Tuning an antibody Fv against a class II glutamine amidotransferase

The target, a class II glutamine amidotransferase from an Acidobacteriota bacterium, possibly one domain of it: MPVRTCARSASPGMSVIETNVHPFVYDRFMWMHNGAVANFERIKRRLRESLKDEFYNMIMGTTDSEHAFALFLNNVRVPFGEARGDDLRASLVETIARLNEWTRAAGILEPSHYNFAVTDGQSIVVSRYSSAAGQPANSLHISRGLRFECLPDGVCDMHTVKAQEQAAAVIVSSERLTDDKDDWLDVPDNHTVTVTPDLNVQVEAINL

The starting antibody Fv: VH: EVQLQQSGAELVKPGASVKLSCTASGFTSDSEPTHWVKQRPEQGLEWIGRINPKSGKTKYDPKFQGKATITADTSSNSAYLQLSSLTSEDTAVYYCSRKDELTTREYWGQGTLVTVSA VL: DIQMTQSPSSLSASLGGKVTITCKASQDVGVVLAWYQHKPGKGPRLLIHYIKVLAPGIPSRFSGSGSGRDYSFSISNLEPEDIATYYCLQYYSLRTFGGGTKLEIK

Structure prediction before any mutation:
Amino acid sequence: MPVRTCARSASPGMSVIETNVHPFVYDRFMWMHNGAVANFERIKRRLRESLKDEFYNMIMGTTDSEHAFALFLNNVRVPFGEARGDDLRASLVETIARLNEWTRAAGILEPSHYNFAVTDGQSIVVSRYSSAAGQPANSLHISRGLRFECLPDGVCDMHTVKAQEQAAAVIVSSERLTDDKDDWLDVPDNHTVTVTPDLNVQVEAINL
Amino acid sequence: EVQLQQSGAELVKPGASVKLSCTASGFTSDSEPTHWVKQRPEQGLEWIGRINPKSGKTKYDPKFQGKATITADTSSNSAYLQLSSLTSEDTAVYYCSRKDELTTREYWGQGTLVTVSA
Amino acid sequence: DIQMTQSPSSLSASLGGKVTITCKASQDVGVVLAWYQHKPGKGPRLLIHYIKVLAPGIPSRFSGSGSGRDYSFSISNLEPEDIATYYCLQYYSLRTFGGGTKLEIK
Repeated sequence: MPVRTCARSASPGMSVIETNVHPFVYDRFMWMHNGAVANFERIKRRLRESLKDEFYNMIMGTTDSEHAFALFLNNVRVPFGEARGDDLRASLVETIARLNEWTRAAGILEPSHYNFAVTDGQSIVVSRYSSAAGQPANSLHISRGLRFECLPDGVCDMHTVKAQEQAAAVIVSSERLTDDKDDWLDVPDNHTVTVTPDLNVQVEAINL
Repeated sequence: EVQLQQSGAELVKPGASVKLSCTASGFTSDSEPTHWVKQRPEQGLEWIGRINPKSGKTKYDPKFQGKATITADTSSNSAYLQLSSLTSEDTAVYYCSRKDELTTREYWGQGTLVTVSA
Repeated sequence: DIQMTQSPSSLSASLGGKVTITCKASQDVGVVLAWYQHKPGKGPRLLIHYIKVLAPGIPSRFSGSGSGRDYSFSISNLEPEDIATYYCLQYYSLRTFGGGTKLEIK
């Protein structure tokens, strides 16, 4: 079984754990994508043309995931230091909406997969989404606790937060990584989950 | 087709034991827990416990500690509920359930009636 | 040990009407609360999980809400097939069903 690890912030806030994807970083944000924008090359120019110069110029590679991140950053409607979890969610949902609009307008019939995770160190927002109507998106799970630990024998645990301990490891993964499946919130198909700094969880439908 | 198939009805005497089975087919993953639920006539539903099929770890409602034993056999995709020292209060329909990881759909077996009668 | 107090234990309503069932938990269960339908001769059926998220294939006339210790479940536009017993379930720590609400339609 592949080992999956948790990143833990030393300052107040939450950590986001990548599954098998490379995270992208800009300013205070970390972004991960599990999936693909179908036939991305056919919408890439349109996406790039929509970006403010700052986010256009941040793109160093060619991948759909990096471009989706730039679009997300472009869609944040408040200064980054003032953004709250609902601001991040709003940008994420708009990013998905734009990608759907452009792929549809290009006549792309292949499904796109928009399992995204983003954090600014204070809030985490994830999406589980597929553009194919009636087909479930790839699975996505969230766990919260004090820390995530895997032993050499492959047994993993999420250690719960005790009253006087600082929070928090938050793991976002395509699979549940611990033996106790009750450690995990299963993200419903076509929903976002927002975890705020006070560790409140909001589960909301993606309505496009 | 995703389904859980449970073993047939049991008529047993007080003090005996019974072992019920629940066989899974068509699930996208074999790592999801199997849960057991009791429904007595004119009573509500009671969660008995569950088993993680990979690790074999179980959890039980305290009311069923010592009464119920849940096991699994991964080679047959089956989970089992053993009830010991049967009394008339064990007369019930017993259900198994399991979630499919990919779709998040929850599936239930058809139920097994256990009747404890002298 | 989380207790779930469900009310009412039974209720009666007319076709096309609306009913509301409540559950009170002995402690905050966060978002991990579900509602089930159970008909005689069939296994229970998940209607709602995470307080308000409809299970696949469940029509939107079913709804859920709540926070903290207090949770509600509603059925609007009642249909004959809604005759059943309804249960809340907390799955924050172990799993505990509420006592059930038997729904009759006149």

The target site combines strand residues, including His141, Leu185, Asp186 and Val203, with loop residues such as Arg144, Asp179 and Asp180, and helical Lys181 and Asp182. Numbering is sequential along each chain, not by an antibody scheme. Binder residues are marked heavy or light, and all others are the target's.

No experiment stands behind these structures and outcomes; all are computed predictions. Each design is compared with the baseline, the best so far. We begin with the starting Fv, which has no reliable pose on the target.

1. The light Val53→Thr variant is predicted to be a worse binder than the baseline. This CDR-L2 substitution swaps a methyl for a hydroxyl, keeping the shape but adding polarity. Neither version docks convincingly, so no contact explains the drop.

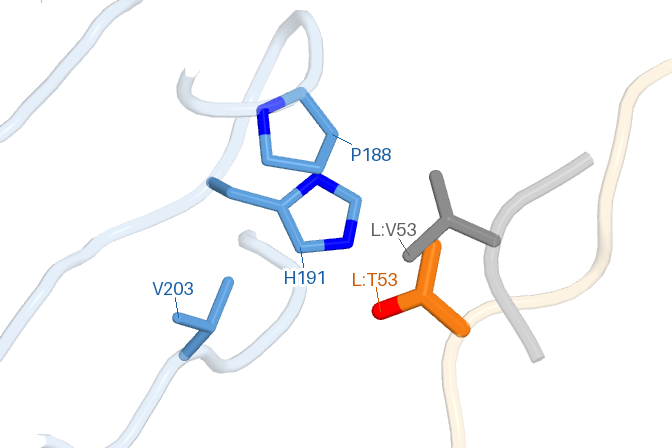
Light Val53→Thr with target Pro188, His191 and Val203, showing the old side chain in gray, the new in orange and target residues in blue. These views use one predicted model apiece and draw its polar contacts as dashes; only those that persist from model to model count as bonds in the text.

2. The heavy Thr104→Asp variant is expected to show weaker binding than the baseline. CDR-H3 gains a negative charge, but with the pose still unsettled we cannot tell what it faces.

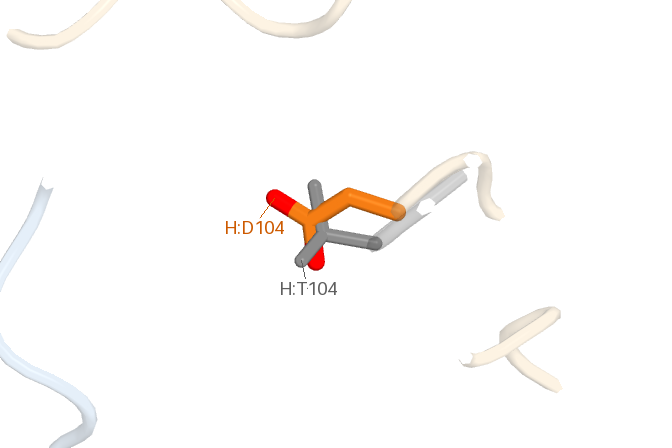
Heavy Thr104→Asp, with the old binder laid onto the new pose and no target residue near enough to draw.

3. With light Tyr50→Ser, predicted affinity falls. Serine keeps a hydroxyl in CDR-L2 but gives up the aromatic ring. Lost packing surface is a possible cause, though there is no dependable pose to check it against.

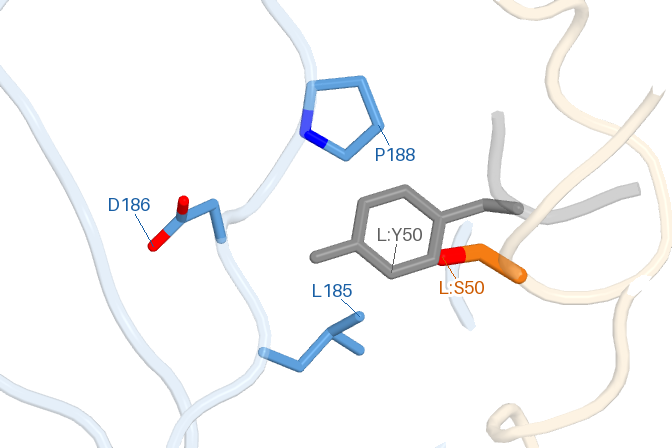
Light Tyr50→Ser with target Leu185, Asp186 and Pro188.

4. When light Lys52→Ile is introduced, the modelled complex is weaker. A flexible, positive CDR-L2 side chain becomes branched and hydrophobic. Its placement is uncertain both before and after.

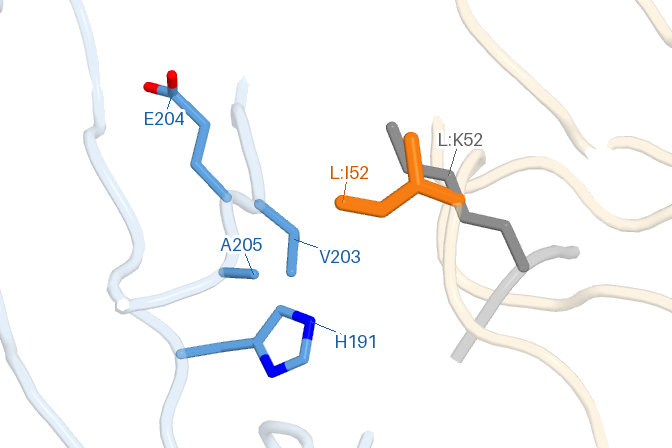
Light Lys52→Ile with target His191, Val203, Glu204 and Ala205.

5. The binder with light Tyr50→Gln is a weaker predicted hit than the baseline. Glutamine reaches further than serine, but it too lacks the ring, and again no trustworthy pose emerges.

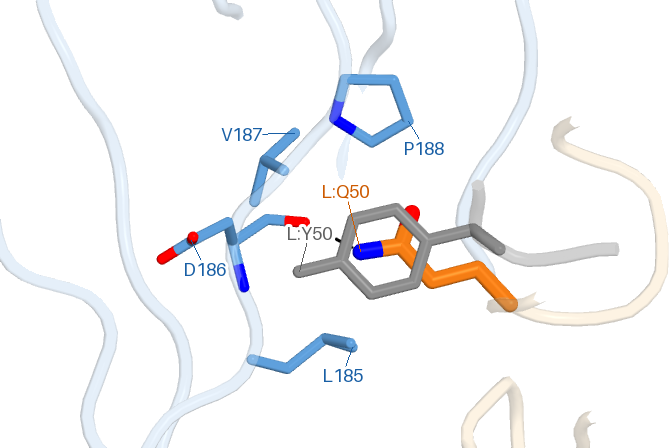
Light Tyr50→Gln with target Leu185, Asp186, Val187 and Pro188.

6. The model estimates that heavy Leu102→Met diminishes binding. CDR-H3 stays hydrophobic here while becoming more flexible, and there are no reliable contacts to interpret. The starting Fv remains the baseline.

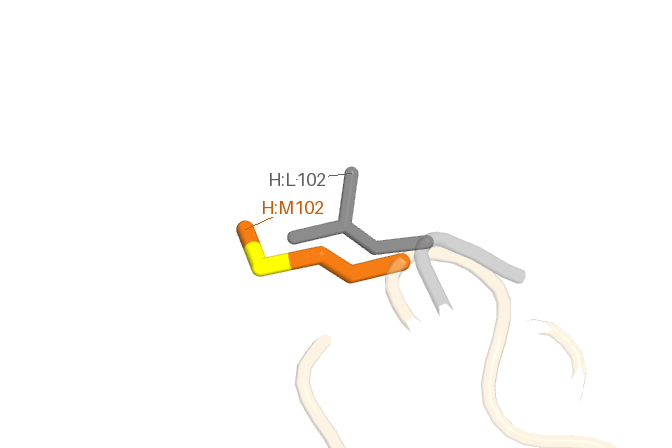
Heavy Leu102→Met, with the old binder laid onto the new pose and no target residue near enough to draw.

7. The light Val32→Asp variant is predicted to be a far better binder than the baseline. The Fv now takes up a defined pose, in which this CDR-L1 aspartate forms a salt bridge with target Arg144. A carboxylate plausibly suits that positive neighbor better than a nonpolar valine does. This design becomes the baseline.

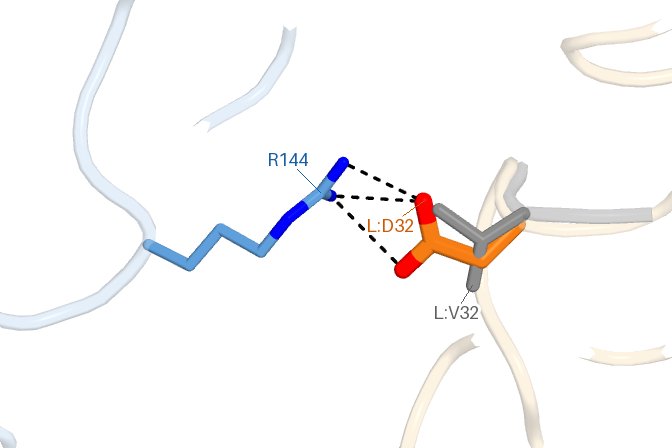
Light Val32→Asp with target Arg144.

8. The heavy Glu101→Val variant is expected to show far weaker binding than the baseline. The CDR-H3 glutamate only grazes target Ser139, yet with valine the pose is no longer dependable. So light a contact does not explain the loss, though the spot may need a polar side chain. Heavy Glu101 stays.

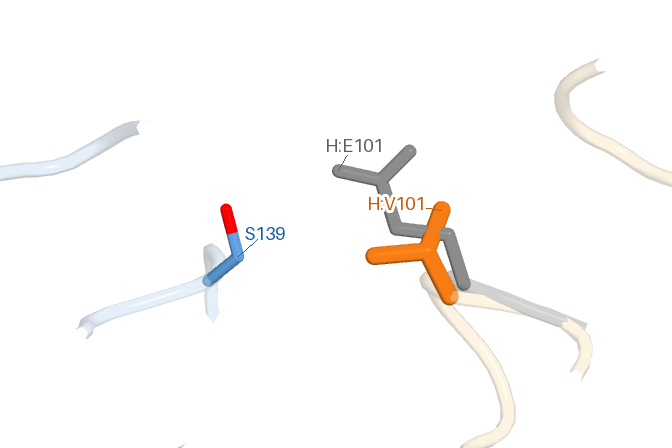
Heavy Glu101→Val with target Ser139, the variant laid onto the earlier design's pose.

9. With light Asp32→Glu, predicted affinity stays about where it was. The longer side chain makes no consistent target contact, so the salt bridge to Arg144 cannot be the whole story of design 7. Having a negative charge nearby, or being rid of valine, may matter more than exact pairing. Light Asp32 is kept.

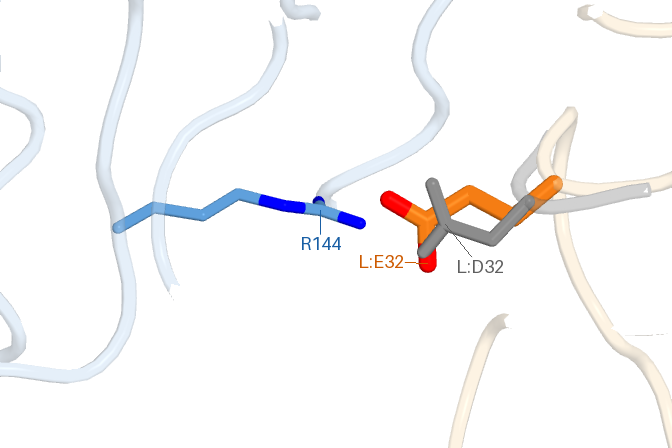
Light Asp32→Glu with target Arg144.

10. When light Tyr92→Arg is introduced, the modelled complex is tighter. The CDR-L3 tyrosine has no stable contact, while the arginine sits near target Arg144, a pairing expected to repel. Elsewhere, heavy Glu32 gains a salt bridge to Lys181, but also approaches the like-charged Asp186, as heavy Lys99 does Lys181. These mixed changes do not clearly explain the gain, which may reflect a shift in how the Fv sits. This design is the new baseline.

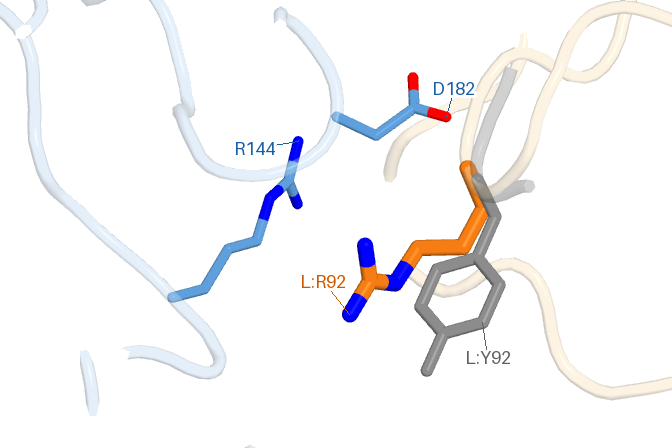
Light Tyr92→Arg with target Arg144 and Asp182.

11. The binder with heavy Arg50→Tyr is a predicted hit comparable to the baseline. In CDR-H2, salt bridges to target Asp180 and Asp182 give way to a hydrogen bond with Asp180. Heavy Glu101 also loses its packing against Ser139 and its hydrogen bonds to Ser139 and His141. However, light Arg95 picks up a salt bridge to Asp182, which may compensate. The baseline keeps heavy Arg50.

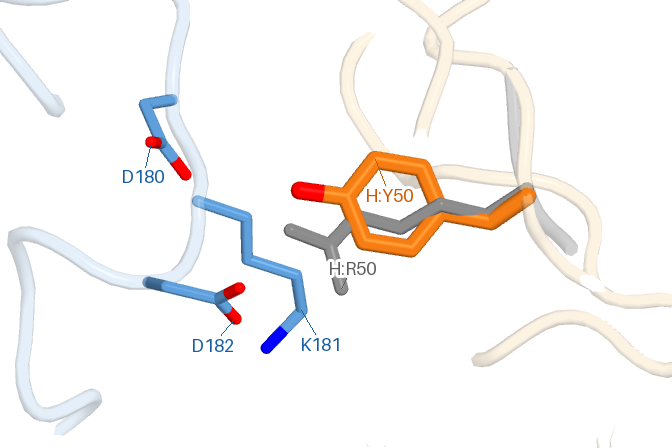
Heavy Arg50→Tyr with target Asp180, Lys181 and Asp182.

12. The model estimates that light Lys52→Leu greatly diminishes binding. Both side chains just brush target Val203. Heavy Glu101 loses its contacts with Ser139 and His141, but design 11 tolerates that same loss. Since isoleucine also does poorly here, the lysine's charge or polarity may matter in a way the contacts do not reveal. Light Lys52 stays.

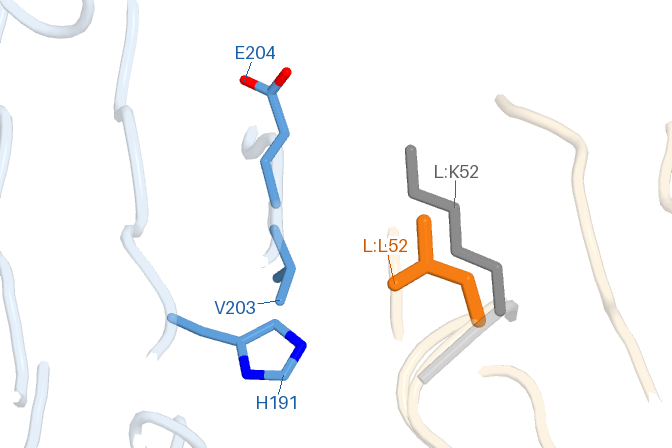
Light Lys52→Leu with target His191, Val203 and Glu204.

13. The light Tyr91→Pro variant is predicted to bind about as well as the baseline. Either residue at this CDR-L3 position makes only marginal contact with target Asp182. Heavy Ser55 gains a hydrogen bond to Asp179, and light Val53 packs against Val203. Heavy Glu32 loses its bridge to Lys181, while two like-charge pairings disappear: heavy Glu32 with Asp186 and heavy Lys99 with Arg176. The changes seem to cancel, and the baseline stands.

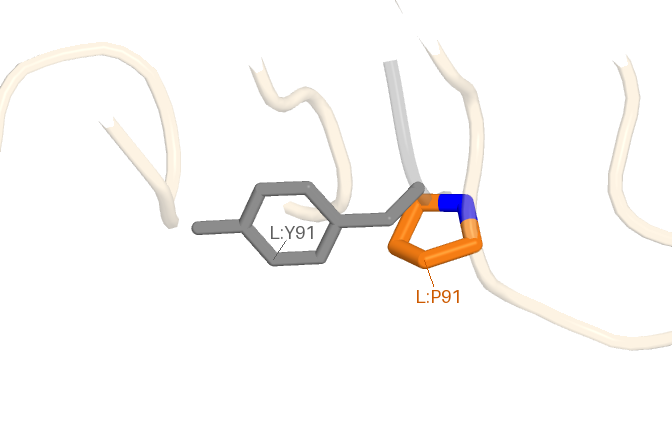
Light Tyr91→Pro, with no target residue near enough to draw.

14. The light Tyr50→Gln variant, now made on the current baseline, is expected to bind far more weakly. This time we can see what the tyrosine does: it lies against target Leu185, Asp186, Pro188 and Val203, and hydrogen-bonds to the Asp186 backbone. With glutamine, the pose becomes unreliable. A broad ring probably covers this largely nonpolar patch as a polar chain cannot, which also fits designs 3 and 5. Light Tyr50 stays.

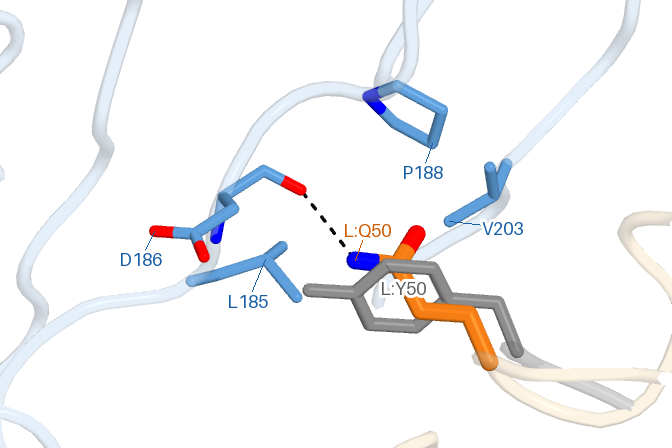
Light Tyr50→Gln with target Leu185, Asp186, Pro188 and Val203.

15. With light Gly30→Ser, predicted affinity rises. The CDR-L1 glycine has no lasting contact, whereas serine lightly touches target Arg144 and Val201. Light Arg92 now packs against Arg144 as well. Serine may fill a little space and steady the loop, since it allows fewer backbone conformations than glycine. This design becomes the baseline.

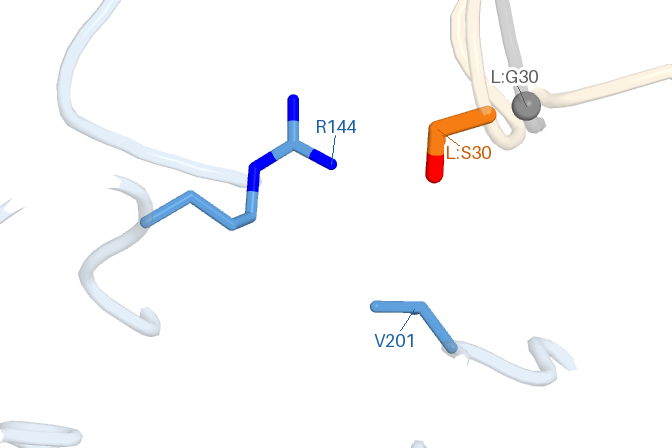
Light Gly30→Ser with target Arg144 and Val201.

16. When heavy Thr104→Asp is introduced into this baseline, the modelled complex is about as tight as before. Threonine skims target Arg128, while aspartate forms a salt bridge with it and a hydrogen bond to the Asp189 backbone. Heavy Ser55 gains packing against Asp179 and heavy Lys59 a bridge to Asp182, but heavy Glu101 loses its hydrogen bond to Ser139. The cost of stripping water from the new charge may offset the extra contacts. The substitution is less harmful than in design 2, but it is not carried forward.

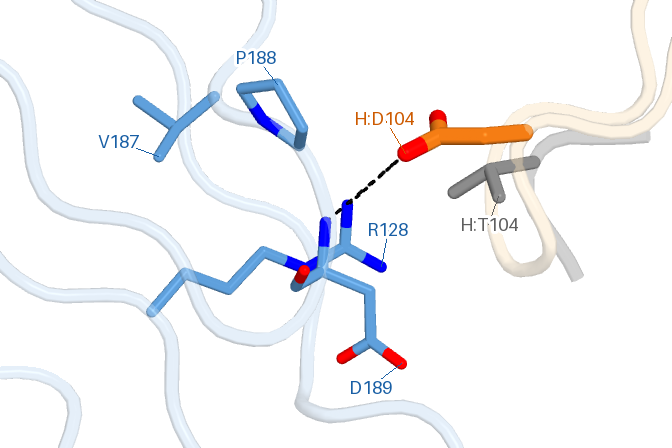
Heavy Thr104→Asp with target Arg128, Val187, Pro188 and Asp189.

The best overall is design 15, carrying light Gly30→Ser + Val32→Asp + Tyr92→Arg. It has a confidently modelled interface and is predicted to bind far better than the starting Fv.

Its sequence: VH: EVQLQQSGAELVKPGASVKLSCTASGFTSDSEPTHWVKQRPEQGLEWIGRINPKSGKTKYDPKFQGKATITADTSSNSAYLQLSSLTSEDTAVYYCSRKDELTTREYWGQGTLVTVSA VL: DIQMTQSPSSLSASLGGKVTITCKASQDVSVDLAWYQHKPGKGPRLLIHYIKVLAPGIPSRFSGSGSGRDYSFSISNLEPEDIATYYCLQYRSLRTFGGGTKLEIK

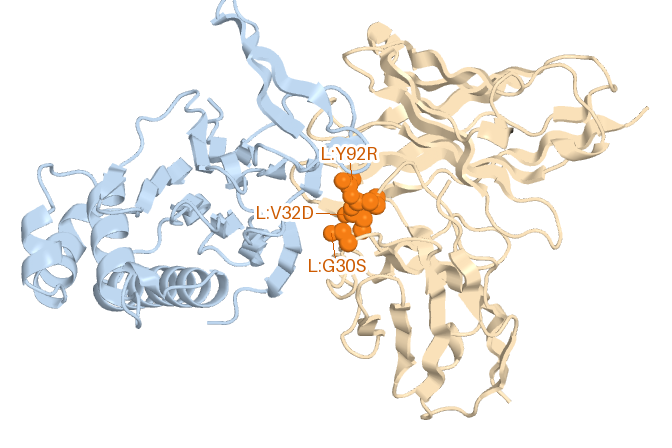
The final complex, with the target in pale blue, the binder in pale orange and side chains that differ from the start as orange spheres.

So what does this target want? The predictions favor an aromatic ring at light 50, lying across Leu185, Pro188 and Val203 and bonding to the Asp186 backbone. Light Val31 extends that nonpolar contact to Val201, and light Val53 packs against Pro188 and His191. Near target Arg144, they favor an acid at light 32, either aspartate or glutamate, and serine over glycine at light 30. They also favor arginine at light 92, which in the final design packs against Arg144 despite their shared charge and hydrogen-bonds to the Asp182 backbone.

The heavy chain supplies mostly charged partners. Heavy Arg50, Lys57 and Lys59 meet the target's acidic Asp179, Asp180 and Asp182, although tyrosine does about as well at heavy 50. Heavy Glu32 pairs with Arg176 and Lys181, heavy Lys99 pairs with Asp186, and heavy Glu101 hydrogen-bonds to Ser139 and His141. Of these, only heavy 50 and 101 are probed by substitution.

The predictions argue against serine or glutamine at light 50, and against hydrophobic replacements for light Lys52 or heavy Glu101. They also caution against judging by contacts alone: a new salt bridge can bring no predicted gain, and a residue that hardly meets the target can be costly to replace.